User: A histidine sits in a loop between helical stretches of my target, a DUF465 domain-containing protein from a Deltaproteobacteria bacterium. What does a 78-residue minibinder need at the site around it?

Target: MGTKQAREGDGVNEATQHRVEELRGEIARKHKELDDLLLRSETLHPSAYAALRGELEEEIEKRQAELQSLTAVAG

Starting binder: SALSEADLSPREREALRIFRELVRGYFPPGSARARKALRIFLREARKSLPEDESPEEIARGFLESILEMYPEYLEADD

This is the structural model for those sequences.
């Protein structure tokens, strides 16, 4: 049986890994939403399409930046 | 930020006013979803809105498009 130091060391490592997995999942879902939005571009109001696309792209960029920050630090 | 609305033309402000009224029919005022719908609308209003549509046509078309994509686009609040 390995050393059980679950409290602080494992908790910090697990929280970071949990957040990384969360971010990857969110980014994947938002890329799928962006693909779905593109498929509907002809039926949406053009200004709304542009706004929805911009919002999704910004949400992806924010999460990618956080992910990069966590992986660069945790390294 | 709160200052973003100050840069709108009268036409853009009228479209925003109508959009807010329409949103009230679907989301509670002040809810995260109402704020996100408003943020999405403002993103494009600051760039320029179609000249060949009335403020009402713009607001209605915008909301209809958001509702078509709902909940996929309004569930992911910041």
């Amino acid at each position: 049986m390995g050393t059980k130091q679950a409290r602080e060391g494992d908790g910090v490592n697990e929280a970071t890994q949990h957040r990384v997995e969360e971010l990857r999942g969110e980014i994947a879902r938002k890329h799928k939403e962006l693909d779905d939005l593109l498929l509907r571009s002809e039926t949406l109001h053009p200004s709304a399409y542009a706004a929805l696309r911009g919002e999704l792209e910004e949400e992806i960029e924010k999460r990618q930046a956080e992910l990069q920050s966590l992986t660069a630090v945790a390294g | 930020s709160a200052l973003s609305e100050a840069d709108l033309s009268p036409r853009e402000r009228e479209a925003l006013r109508i959009f807010r009224e329409l949103v009230r029919g679907y989301f509670p005022p002040g809810s995260a979803r109402a704020r996100k719908a408003l943020r999405i609308f403002l993103r494009e209003a600051r760039k320029s809105l179609p000249e060949d549509e009335s403020p009402e046509e713009i607001a209605r078309g915008f909301l209809e498009s958001i509702l078509e994509m709902y909940p996929e686009y309004l569930e992911a609040d910041d």

Advisor: Each variant is compared with the baseline, the best design so far. All structures and effects here are a model's predictions, plausible but unverified by measurement.

User: Binder I40, in helix 2, rests against target A51, L52 and E55. What happens to binding with I40V?

Advisor: Predicted binding stays put. Valine reaches the same three residues, so a slightly smaller branched side chain seems sufficient. The baseline keeps I40.

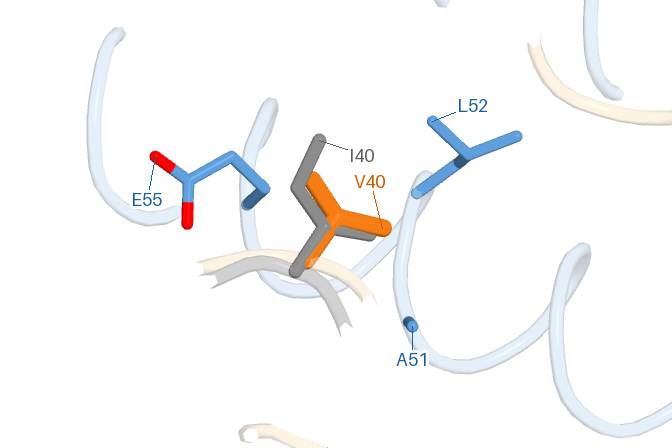
I40V beside target A51, L52 and E55, with the old side chain gray, the new one orange and target residues blue. Throughout, dashed lines are the polar contacts of just the one model drawn; the text goes by what most predictions agree on, which may be fewer bonds.

User: Binder E44, a turn beyond I40, touches target S47. Is I40G with E44L bad news?

Advisor: Yes, predicted binding suffers badly, and no reliable pose emerges. Glycine removes the nonpolar side chain and may loosen helix 2, but either edit could be responsible.

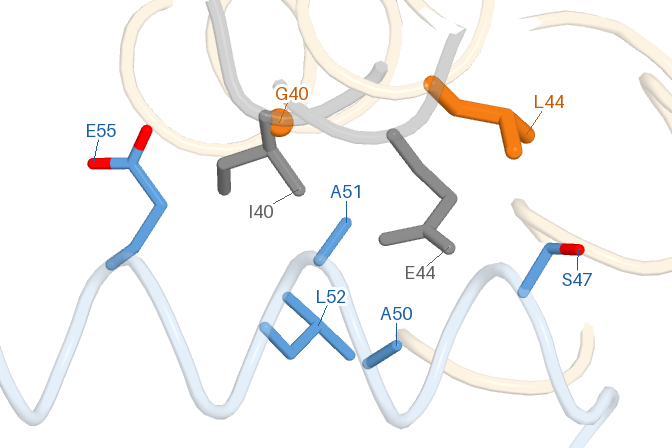
I40G and E44L with target S47, A50, A51, L52 and E55.

User: Binder loop residue E53 lies against target H45 and hydrogen-bonds to it. Does E53D, paired with E44L beside target S47, make the binder stick better?

Advisor: No, predicted binding is far worse, and the binder's placement is uncertain. Aspartate may be too short for the histidine. E44L is a suspect in both pairs, though it is not isolated.

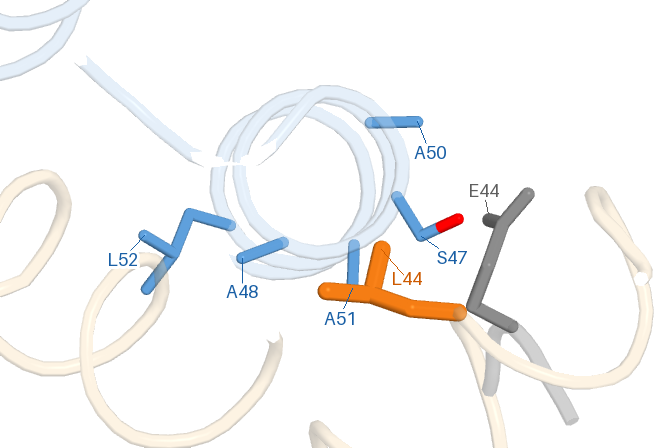
E44L, laid onto the baseline's pose, near target S47, A48, A50, A51 and L52.

User: In binder helix 3, I58 grazes target H45 and E68 leans on target L44. Report the expected outcome of I58T with E68I.

Advisor: Likely improved, and both edits enter the baseline. T58 still only grazes the histidine, while I68 contacts target L44 and adds a backbone hydrogen bond to target R40. A nonpolar neighbor plausibly suits leucine better than glutamate does, but neither edit can take sole credit.

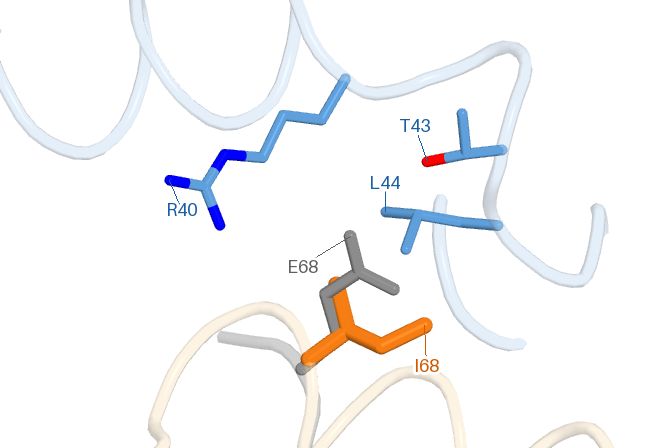
E68I with target R40, T43 and L44.

User: Suppose E53I replaces the binder's hydrogen-bond partner for target H45. What happens?

Advisor: Predicted binding decreases. Isoleucine hardly reaches the histidine, and its side chain cannot hydrogen-bond, which probably explains the loss. Binder I68 and M69 also lose their hold on target R40.

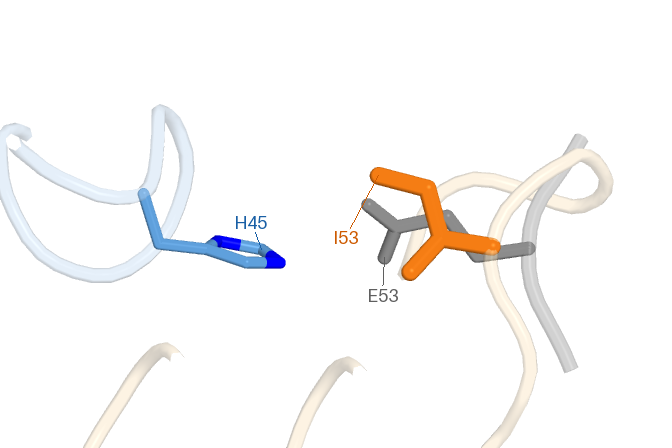
E53I beside target H45.

User: Binder R43, in helix 2, lies over target A51 and G54 and forms salt bridges with E55 and E58. Binder T58 skims target H45. Is R43Y with T58L bad news?

Advisor: Yes, modelled binding falls steeply. Y43 keeps only target G54, and L58 brushes target H45 and S47. Binder E44 gains target A51, while binder P50 leaves the histidine. Losing the salt bridges is a likely cause, though T58L may contribute.

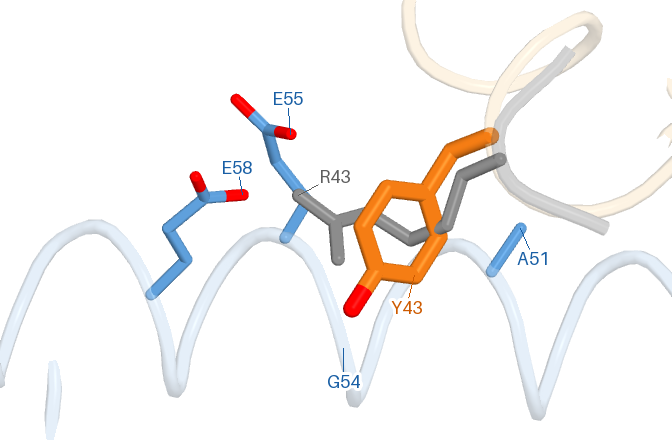
R43Y with target A51, G54, E55 and E58.

User: Does E53Q with I68L help? Binder E53 holds target H45, and I68 meets target R40 and L44.

Advisor: No, predicted binding is worse. Q53 keeps the hydrogen bond to the histidine but no longer nestles against it. L68 keeps target L44 but drops the backbone bond to R40. Either glutamate's charge or isoleucine's shape could matter.

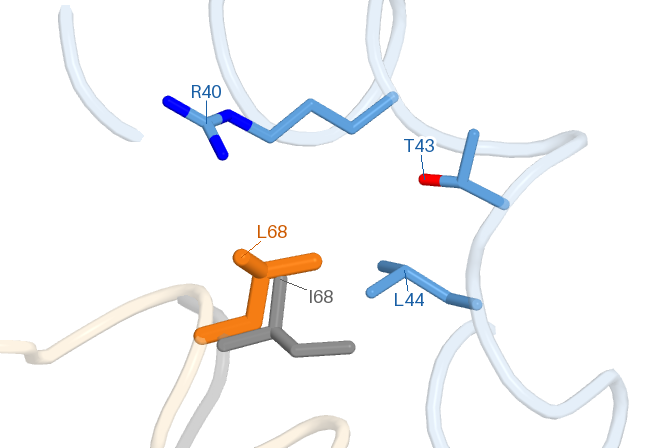
I68L with target R40, T43 and L44.

User: Report the expected outcome of R43H with I68Y. The binder's arginine bridges to target E55 and E58, and its isoleucine meets target R40 and L44.

Advisor: Likely impaired relative to the baseline. H43 has no lasting contact, while Y68 spreads across target R40, T43 and L44. Binder K36 and E44 pick up target E55 and A51 respectively, and binder I40 loses target L52. The added contacts may not make up for the missing salt bridges.

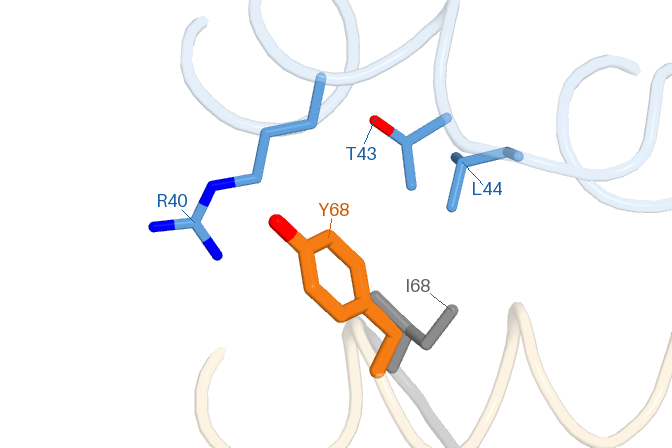
I68Y with target R40, T43 and L44.

User: Binder I40 covers target A51, L52 and E55, and binder E44 touches target S47. What happens with I40R and E44D?

Advisor: Computed binding decreases. The new arginine touches target L52 and pairs with E55, D44 meets target A51, and binder S48 gains a backbone hydrogen bond to target S47. However, binder R39 loses its bridge to target E55, and R43 lifts off target A51 and G54. The extra arginine may compete with its neighbors, though the aspartate's share is unknown.

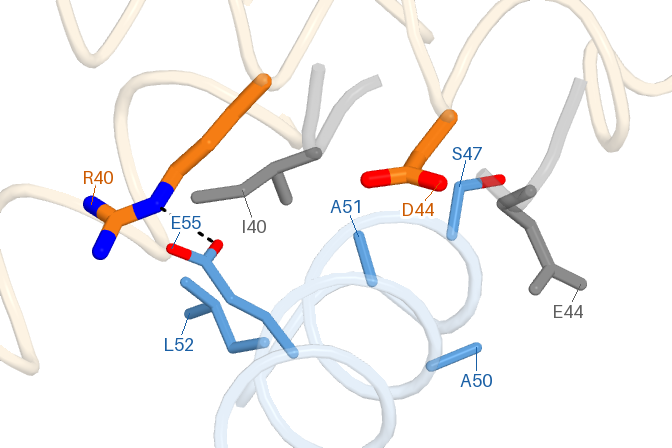
I40R and E44D with target S47, A50, A51, L52 and E55.

User: Binder loop residue P50 sits against target H45, which G61 in helix 3 just brushes. Is P50G with G61N bad news?

Advisor: Yes, predicted binding suffers greatly. G50 makes no stable contact, although N61 now presses on the histidine. Glycine may slacken the loop, or asparagine may crowd the site.

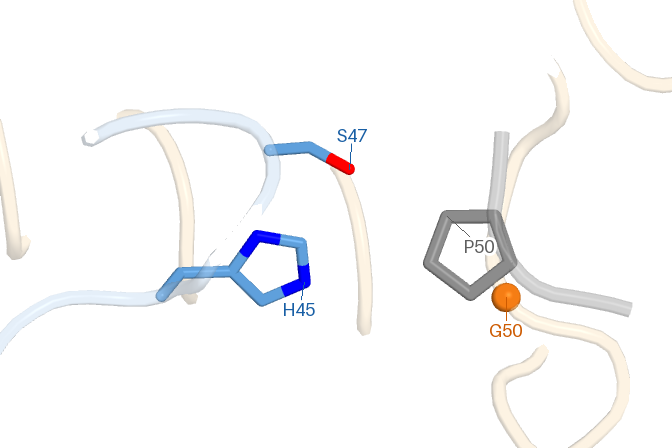
P50G with target H45 and S47.

User: Binder L22, in helix 1, has no consistent target contact, while K36, in helix 2, forms a salt bridge with target E59. Does L22V with K36R make the binder stick better?

Advisor: Yes, predicted binding improves, and both edits join the baseline. V22 stays off the target. R36 keeps the bridge, though it lies near the positive target K30. Binder E44 gains target A51 and F62 gains target H45, while M69 loses target R40 and L44. Arginine's broad charged group may suit this acidic stretch, but L22V could also help by adjusting the fold.

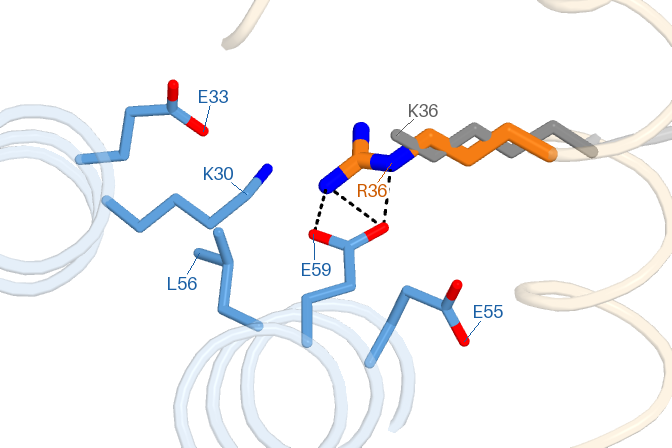
K36R with target K30, E33, E55, L56 and E59.

User: Report the expected outcome of R43H alone, replacing the binder arginine that spans target A51, G54, E55 and E58.

Advisor: Likely impaired, by a wide margin. H43 holds none of those contacts. Binder R36 moves away from target K30 and adds a bridge to E55, M69 regains target L44, and F62 loses target H45. Histidine, shorter and mostly neutral, apparently cannot replace arginine against the glutamates.

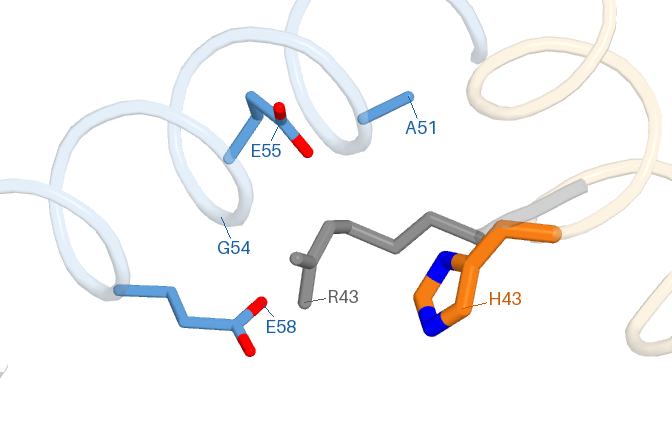
R43H with target A51, G54, E55 and E58.

User: Binder F27 lies in a loop, without lasting target contact. What happens with F27I?

Advisor: Predicted binding increases, and the baseline takes the edit. I27 makes no lasting contact either, so the contacts do not explain the gain.

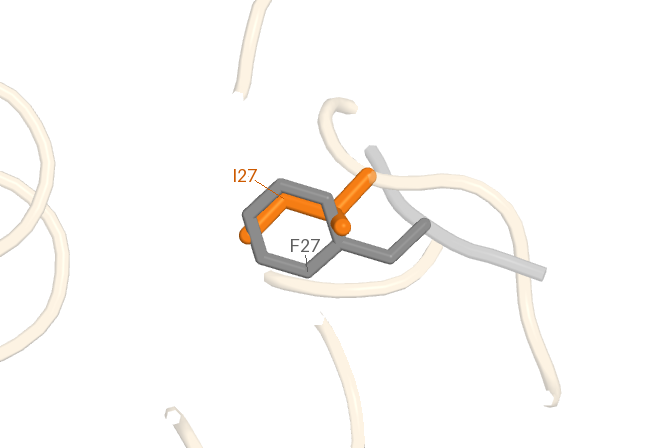
F27I, with no target residue near enough to draw.

User: Binder R36 pairs with target E59 near K30, and binder G61 skims target H45. Is R36Y with G61L bad news?

Advisor: Yes, modelled binding suffers. Y36 touches target E55 but forms no salt bridge. L61 meets target H45 as binder F62 loses it, and binder R43 fits less closely against target E58. Lost charge or crowding at the histidine could be the cause.

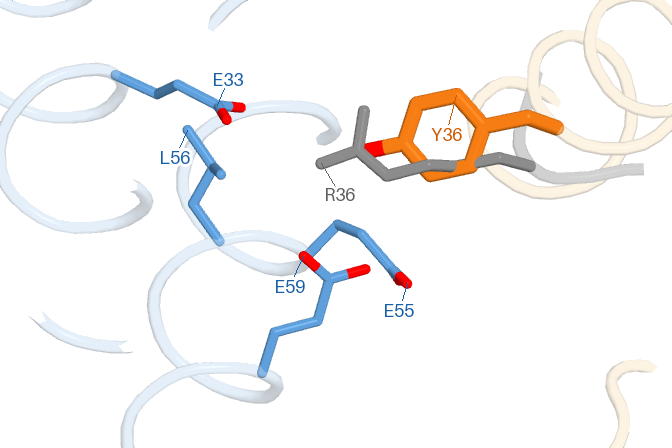
R36Y with target E33, E55, L56 and E59.

User: Binder S65, in helix 3, touches target L44 and hydrogen-bonds to the backbone of H45. Does S65Q improve binding?

Advisor: No, predicted binding is far worse, with no dependable pose to read contacts from. Glutamine is probably too long for a spot where serine's small hydroxyl reaches the target backbone.

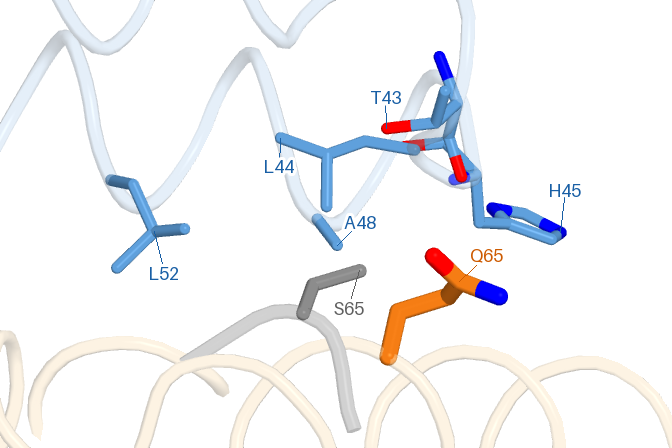
S65Q with target T43, L44, H45, A48 and L52.

User: Report the expected outcome of E53W, replacing the binder glutamate that hydrogen-bonds to target H45.

Advisor: Likely impaired. Tryptophan lies against the histidine without the hydrogen bond. Binder P50 loses target H45, and R43 sits less snugly on target E58. Bulk seems a poor substitute for glutamate's polar fit.

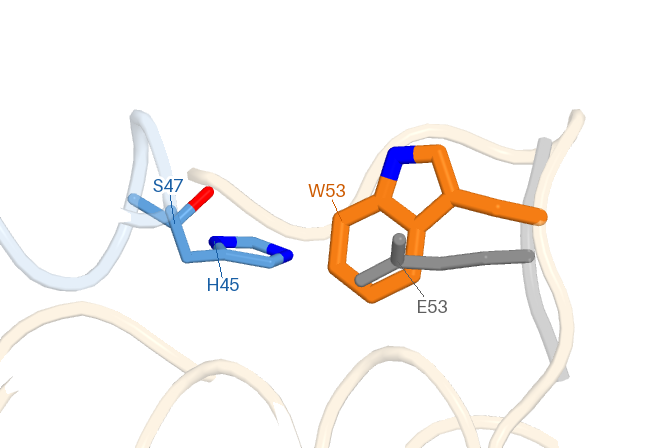
E53W with target H45 and S47.

User: Which design is best overall, and what does this target want?

Advisor: The best carries L22V, F27I, K36R, I58T and E68I. It is predicted to bind far better than the start, with a confidently modelled interface.

Its sequence: SALSEADLSPREREALRIFREVVRGYIPPGSARARRALRIFLREARKSLPEDESPEETARGFLESILIMYPEYLEADD

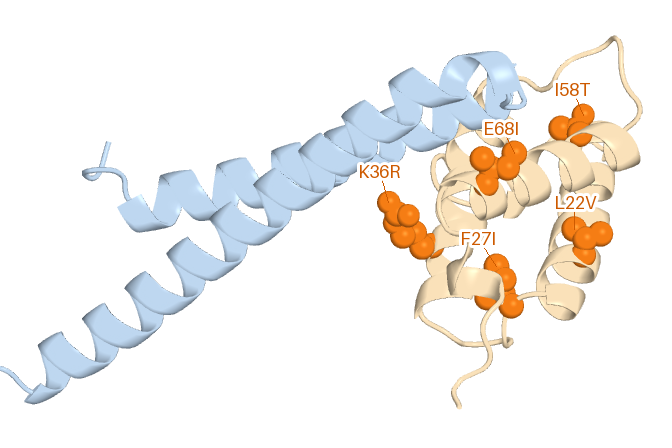
The whole final complex, with the target pale blue, the binder pale orange and side chains that differ from the start as orange spheres.

The predictions favor long, positive side chains on binder helix 2: R36, R39 and R43 face the acidic stretch of target E55, E58 and E59. The evidence is clearest for R43. Beside them, binder position 40 suits a branched nonpolar residue, isoleucine or valine, over target A51 and L52.

Around target H45, they favor binder P50 and F62 for close packing, a small serine at 65 for the bond to the target backbone, and glutamate at 53. Every variant that replaces that glutamate fares worse.

Further along, binder I68 covers target L44, M69 meets target D36 and L37, and Y70 hydrogen-bonds to target E33. I68 and T58 are supported only as a pair, as are V22 and R36, while I27 helps without touching the target.

The predictions argue against histidine at binder position 43, hydrophobic replacements at 53 and glutamine at 65. Less certainly, because these edits come in pairs, they also disfavor glycine at 40 or 50, arginine at 40, tyrosine at 36 or 43, replacing E44 and enlarging G61.